How does a small protein grip a surface where greasy methionines lie among charged side chains? It has to cover the former without leaving the latter buried and unpaired. That is the problem posed by a patch of strands and loops on the copper chaperone PCu(A)C from Parvularcula.

The target sequence, possibly one domain of the protein, is MTLTYRIAKPMALCALLLAACGEAEVSSPAAAPLGSVGEAGAAIRVLDGRVRPMADGVSGTAGYLRITSDQDDAVISARSPLFKAVEVHEMKEADGVMRMRPVPRLPLPAGETVSLEPEGTHLMLIGADESLREGDSVPVTLTFESGQSLTLTLPVEEGR

The starting 69-residue minibinder is DEEREELERKLEALYYAARAELRANGGRLSPEIKRRFAKEFFSLYEEYREKGFPGEDADIPPPKFFFRR

Predicted structure:
């Protein structure tokens, strides 16, 4: 009945964790999410995102965002009133060539940040009639496997 | 399907043309050249979608410059 005293050693480990947390790490306050839905413990948050500018005569573009979900979930659809379609595309390398394909489901594992970014998973926004310039905004609605829905206003920004 | 395969060949040809142009110019293209590649890509991809080809097994090369940092 003396094995329970090994738990008292976690206080020393907590001290070590406090020492590790004592590094001169700059923790920026969390910026307000671009959008969120659900209550704490079951929320989905889009932390940031953007849509690339779309020059005259071009009818589509790419979008990027970062999402967290408190519980296991998935993005199962996306749409925007400015476009005929919004698709989630994944990137794969085949024979030394980057390839993309639409996917019906983007998993959101609980507590993980899922990033849509250049050269990776991204949104494709397809079939607009008007250009998009830096400073414009694009409404995008995401639907999740859990049945939740989230409408975002994505800024149009040149990428890095 | 001959029509689907022709569109996929055109998308692939566009990818290699854009890739070659990027390599020849040190990864930099004029805004006008980028616009022309993007315009052609989305025109072909919209036709591809309109003919009912999009699916999980579709593999198409992306426009290279969309995905450069």
């Amino acid at each position: 009945m003396t094995l329970t005293y090994r738990i008292a050693k976690p206080m020393a480990l907590c001290a070590l964790l406090l020492a590790a947390c004592g590094e001169a790490e700059v923790s920026s306050p969390a910026a307000a999410p671009l959008g969120s839905v659900g209550e704490a413990g079951a929320a989905i948050r889009v932390l940031d995102g953007r849509v690339r500018p779309m020059a005259d005569g071009v009818s589509g573009t790419a979008g990027y965002l970062r999402i967290t979900s408190d519980q296991d979930d998935a993005v199962i659809s996306a749409r925007s009133p400015l476009f005929k379609a919004v698709e989630v595309h994944e990137m794969k390398e085949a024979d030394g060539v980057m390839r993309m394909r639409p996917v019906p489901r983007l998993p959101l594992p609980a507590g993980e940040t899922v990033s849509l970014e250049p050269e990776g998973t991204h949104l494709m926004l397809i079939g607009a009639d008007e250009s998009l310039r830096e400073g414009d905004s694009v409404p995008v609605t995401l639907t999740f496997e859990s049945g939740q829905s989230l409408t975002l206003t994505l800024p149009v920004e040149e990428g890095r | 399907d001959e029509e689907r395969e022709e569109l996929e060949r055109k998308l692939e040809a566009l990818y290699y043309a854009a890739r070659a142009e990027l390599r020849a110019n040190g990864g930099r293209l004029s805004p006008e050249i980028k616009r022309r590649f993007a315009k052609e890509f989305f025109s072909l991809y919209e036709e591809y979608r309109e003919k009912g080809f999009p699916g999980e097994d579709a593999d198409i090369p992306p426009p290279k410059f969309f995905f450069r940092r």

All structures and binding effects here are computed estimates, not measurements. The binder lays its second helix across the site, and the loop that follows runs along the target's M98 to R101. Each step is compared with the parent sequence, the best design up to that point.

What happens with F42T/E56A, in the second helix and the loop? Predicted affinity is far lower, and no reliable complex emerges. In the parent sequence, the binder's F42 covers the target's G60, T61 and M124, while E56 bonds through its backbone to the target's R101. Threonine is probably too small to replace the ring, though either substitution could contribute.

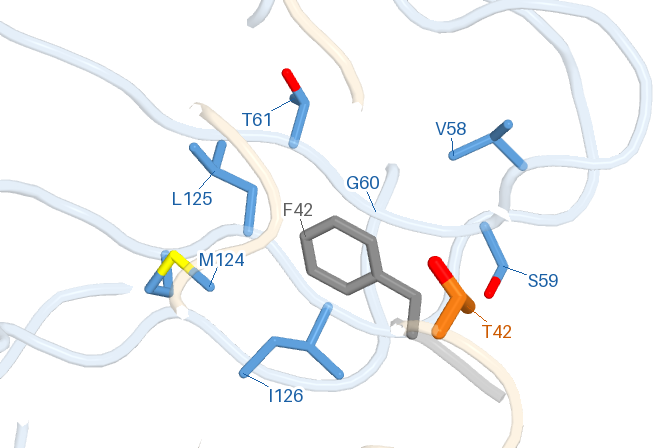
F42T beside the target's G60, T61 and M124, with the old side chain gray, the new one orange and target residues blue. These views use one predicted model apiece and draw its polar contacts as dashes; the description keeps to bonds found in a majority of the models.

How does R49Q/E56V fare in the same two segments? It ranks much lower. The binder's Q49 exchanges a salt bridge for a hydrogen bond to the target's E87 and stops packing on I126. V56 loses the backbone bond to the target's R101, and the binder's E12 parts from the target's R99. The blame cannot be divided between the two substitutions.

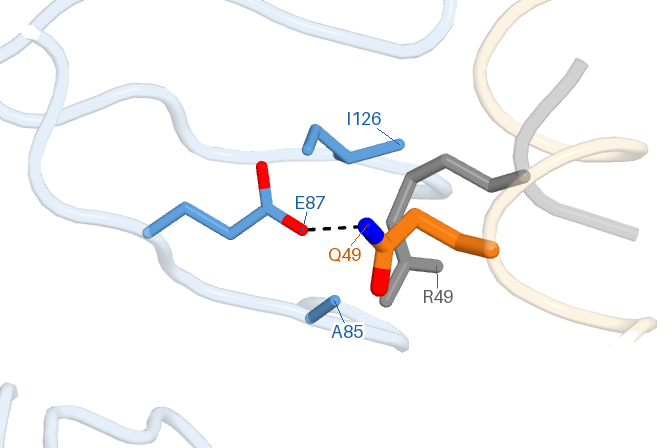
R49Q with the target's A85, E87 and I126.

What about I60K/R69Y, in the loop and at its tip? The pair is expected to reduce affinity. The binder's I60 packs on the target's M100 and shares a backbone hydrogen bond with it; lysine does neither. Y69 reaches the target's R52, but the pose shifts, bringing the binder's K64 near the like-charged target R99. A charge plausibly suits the methionine surface poorly.

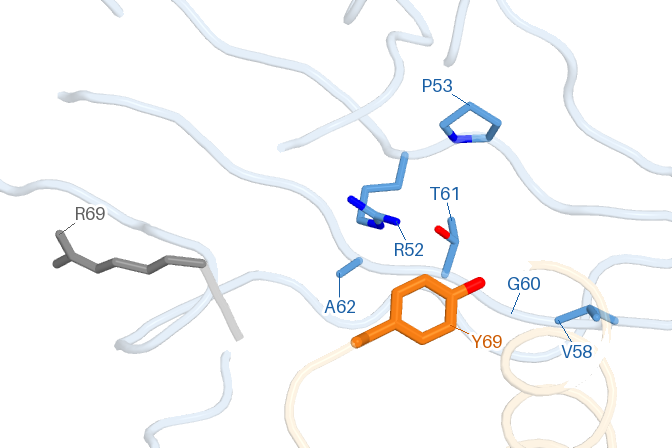
R69Y with the target's R52, T61 and A62.

Does K39E/F66Y, a helix charge reversal plus a loop hydroxyl, change anything? Predicted affinity stays about level. The binder's E39 rests on the target's G57 as lysine did, suggesting that charge matters little there. Y66 gives up a backbone hydrogen bond to the target's R52 without evident cost.

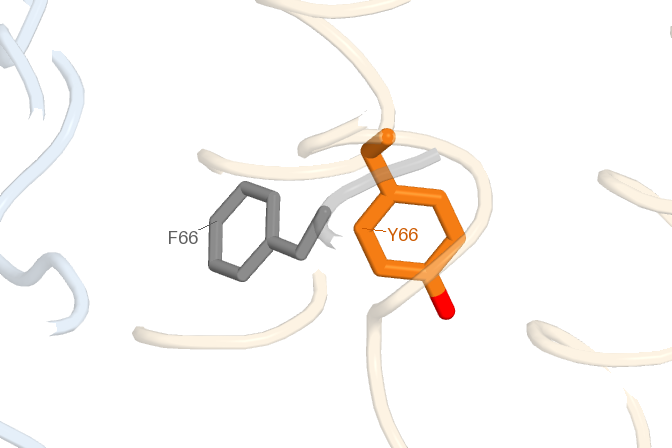
F66Y, with no target residue near enough to be drawn.

What follows from F42Q/R68S, in the second helix and near the chain's end? The design ranks far lower, with no dependable binding pose. The binder's R68 only grazes the target's R52 and E119, so suspicion falls on F42. Glutamine offers a polar amide where a flat, nonpolar ring covered the target's G60 and M124.

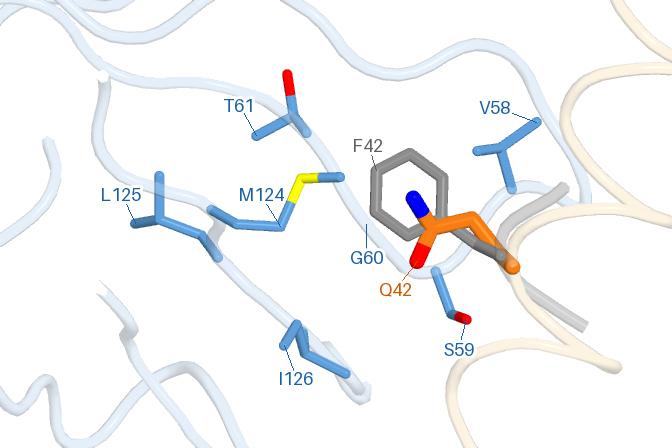
F42Q with the target's G60, T61 and M124.

How does the second helix respond to K39N/Y45D? Predicted affinity is much lower, and the binder cannot be placed with confidence. Its Y45 normally hydrogen-bonds to the target's E87 and H89 while packing on H89 and I126. Aspartate lacks that reach and would bring negative charge toward E87, making it a likelier cause than losing K39's contact with the target's G57.

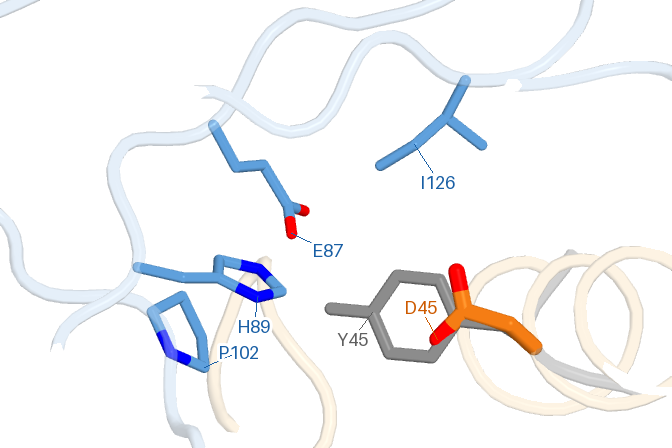
Y45D with the target's E87, H89 and I126.

What of E12D/R69Q, in the first helix and at the last residue? The ranking hardly moves. Although shorter, the binder's D12 keeps the salt bridge to the target's R99. Q69, like the arginine before it, merely brushes the end of the target chain.

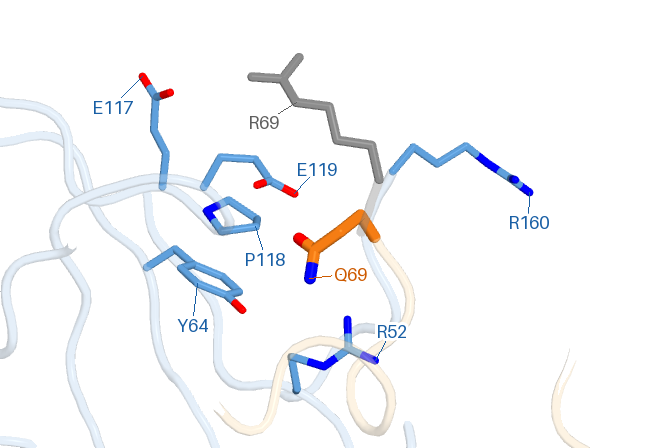
R69Q with the target's R52, E119 and R160.

And R35E/F66M, in the second helix and the loop? Little change in affinity is expected. The binder's E35 stays against the target's A55 but loses a hydrogen bond to the backbone of D56. M66 trades its bond to the target's R52 for packing on T61 and A62, so gains and losses may cancel.

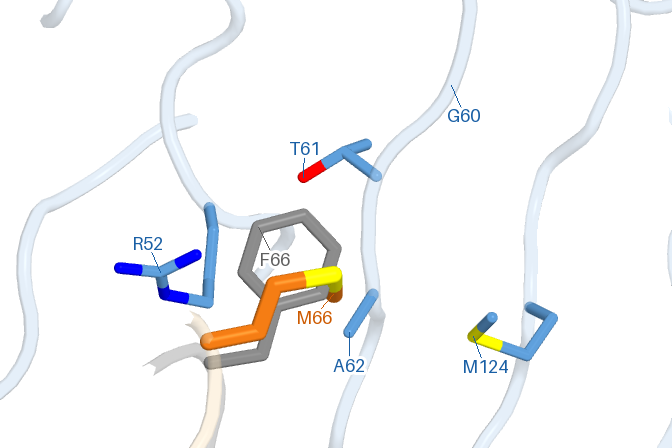
F66M with the target's R52, T61 and A62.

What do the branched side chains of R35I/R49V do in the second helix? This design ranks about even with the parent sequence. The binder's I35 still packs on the target's A55, while V49 forfeits the salt bridge to the target's E87. That bridge therefore looks dispensable, which shifts suspicion for the earlier R49Q/E56V result toward E56V.

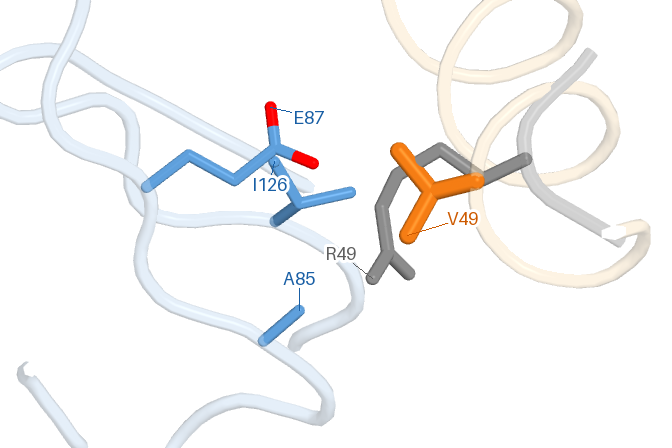
R49V with the target's A85, E87 and I126.

What comes of K64H/R68S, both late in the loop? Predicted affinity is higher, and this becomes the parent sequence. Neither new residue holds a steady contact, but the binder's F65 now packs on the target's R52 and A62, and F66 on H122. Removing two positive charges may help the loop settle on this arginine-bearing surface, although neither substitution can be credited alone.

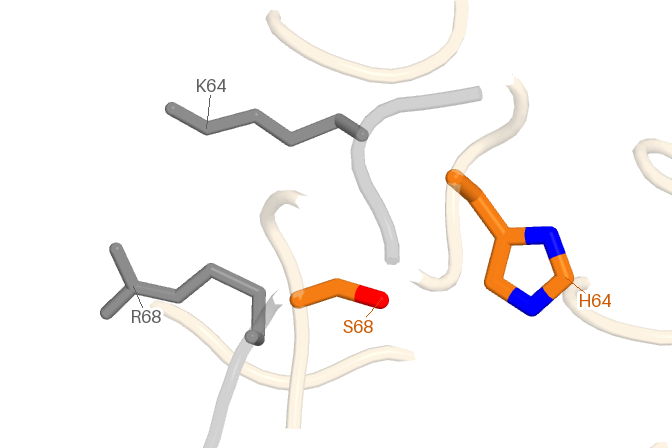
K64H and R68S, with no target residue near enough to be drawn.

How does R35E/F41M fare in the second helix of this new parent sequence? It ranks lower. The binder's F41 packs on the target's M100 and M124, whereas M41 only skims M124. E35 again loses its bond to the target's D56, but that was tolerated earlier, so the missing ring is the likelier cause.

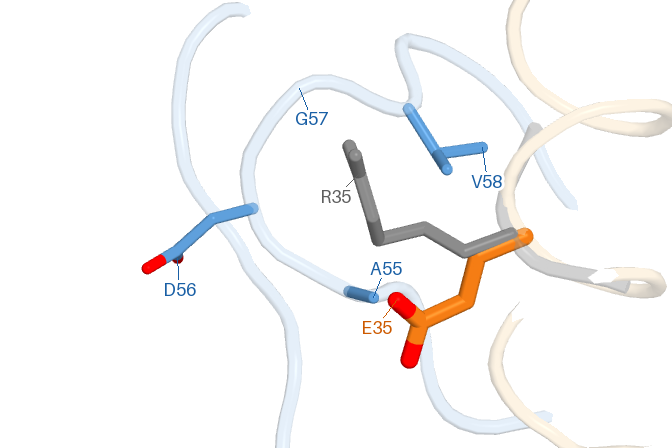
R35E with the target's A55 and D56.

What about A58S/D59E, side by side in the loop? They are expected to enhance affinity, and both are carried forward. The binder's S58 sits as lightly against the target as alanine did. The longer E59 packs on the target's R101 as well as R99, a reasonable setting for an acid, though its share of the gain is unknown.

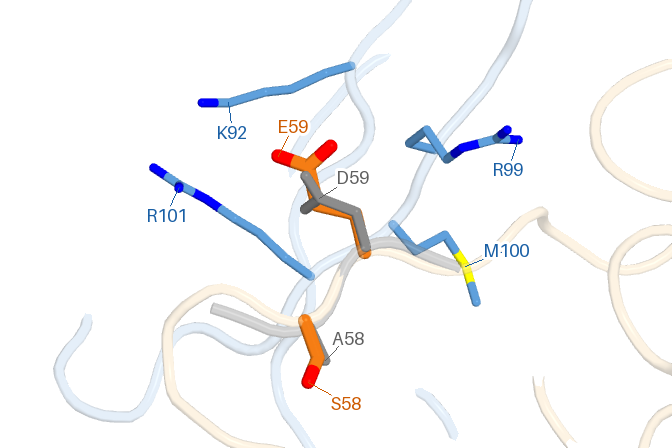
A58S and D59E with the target's R99, M100 and R101.

Does I60V/R69Q alter the loop's prospects? Predicted affinity is essentially unchanged. The binder's V60 preserves both the packing and the backbone hydrogen bond with the target's M100, so a smaller branched hydrocarbon appears sufficient. Binder position 69 has no lasting contact either way.

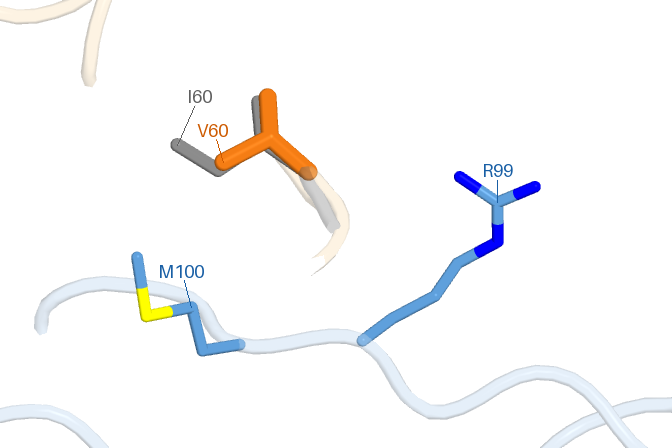
I60V with the target's R99 and M100.

What happens when A38G/E46D shortens two side chains in the second helix? The design ranks far lower. The binder's G38 nearly loses touch with the target's V58, and glycine tends to destabilize helices. D46 keeps the salt bridge to the target's K84 but no longer bonds to S59 or packs on I126. Either loss could matter.

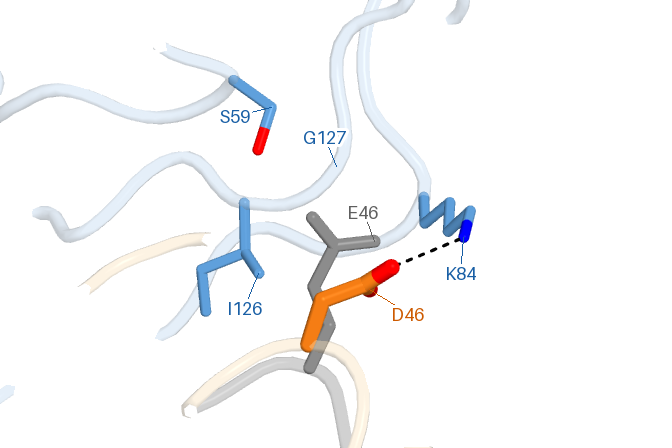
E46D with the target's S59, K84 and I126.

And F41L/H64W, in the second helix and the loop? These are expected to reduce affinity. The binder's L41 leaves the target's M100 and M124, and W64 finds no stable partner. Since methionine also falls short at binder position 41, an aromatic ring seems better suited to spanning the two target methionines.

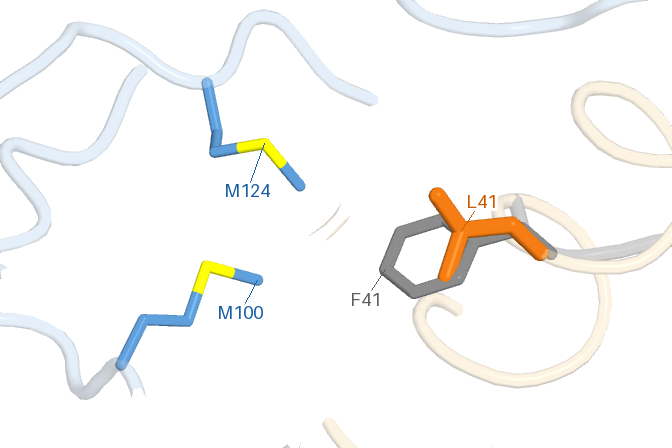
F41L with the target's M100 and M124.

What does E12Y/E46Q do by removing an acid from each helix? Predicted affinity holds roughly steady. The binder's Y12 hydrogen-bonds to the target's R99 in place of a salt bridge. Q46 drops the bridge to the target's K84 but retains S59 and I126. Set beside E46D, this suggests that length counts for more than charge here.

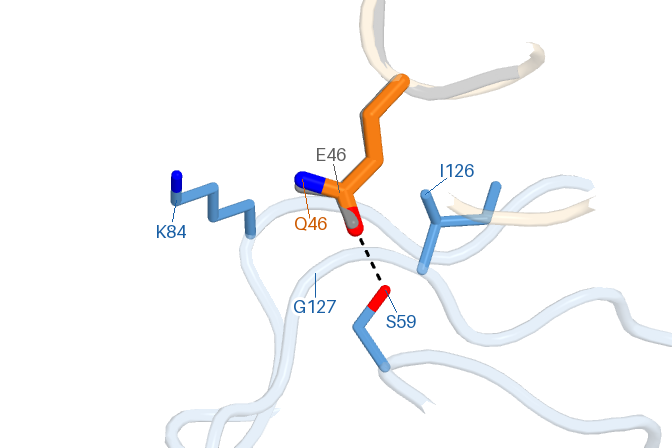
E46Q with the target's S59, K84 and I126.

How does E59D/H64V compare in the loop? It ranks about the same. The binder's D59 keeps the target's R99 but lets go of R101, while V64 makes no steady contact. The extra reach of E59 therefore does not clearly explain the earlier gain from A58S/D59E.

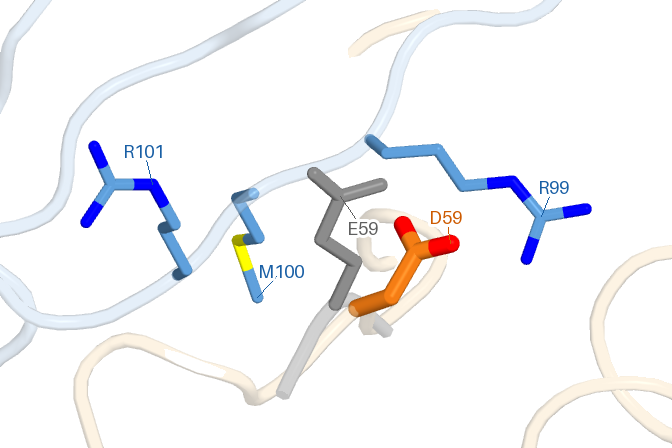
E59D with the target's R99, M100 and R101.

What results from F42N/I60R, in the second helix and the loop? Predicted affinity is far lower, and no trustworthy pose is found. A small amide replaces the binder's ring over the target's S59, G60, T61 and M124, and a charge replaces its hydrocarbon against M100. Both echo earlier setbacks, so both may contribute.

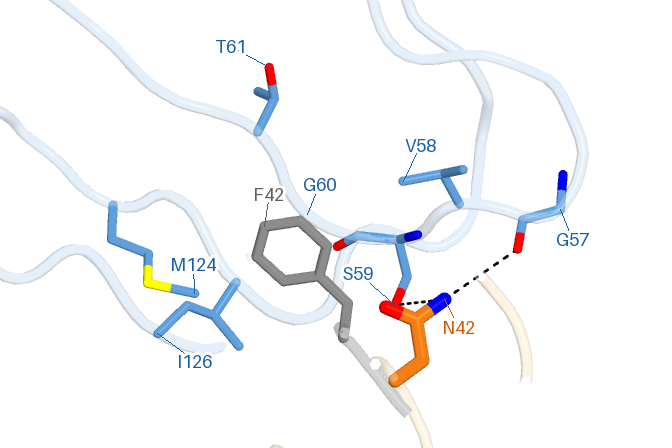
F42N with the target's S59, G60, T61 and M124.

The best design overall carries A58S/D59E/K64H/R68S. It ranks higher than the start, and its interface is predicted with confidence.

Its sequence is DEEREELERKLEALYYAARAELRANGGRLSPEIKRRFAKEFFSLYEEYREKGFPGEDSEIPPPHFFFSR

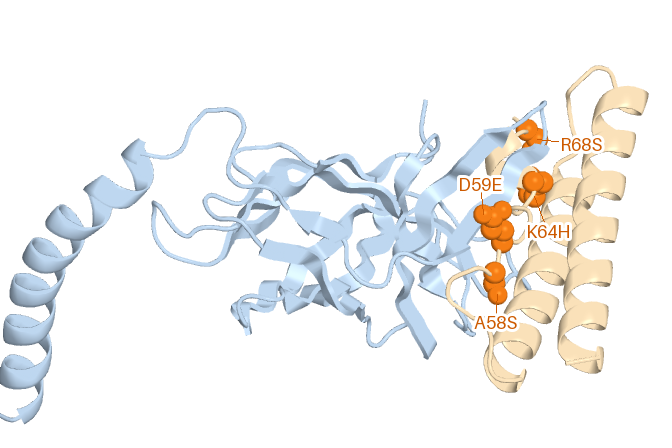
The final complex, with the target pale blue, the binder pale orange and the side chains that differ from the start as orange spheres.

What, then, does this target want? The predictions favor a nonpolar core, with the binder's F42 over the target's G60, T61 and M124, F41 across M100 and M124, and isoleucine or valine at binder position 60 against M100. Beside that core, they favor the binder's Y45 bonding to the target's E87 and H89, A38 against the target's V58, and glutamate or glutamine at binder position 46 to reach the target's S59 and I126. The loop extends the cover, with the binder's F65 on the target's R52 and A62, and F66 on M91, H122 and M124.

Binder positions 12, 35, 39 and 69 appear more forgiving, and no salt bridge is shown to be essential. Because the substitutions come in pairs, individual effects remain inferences. Still, the predictions favor avoiding polar replacements at binder position 42, nonaromatic ones at 41, aspartate at 45 and positive charge at 60, while leaving E56 alone and keeping positions 64 and 68 uncharged.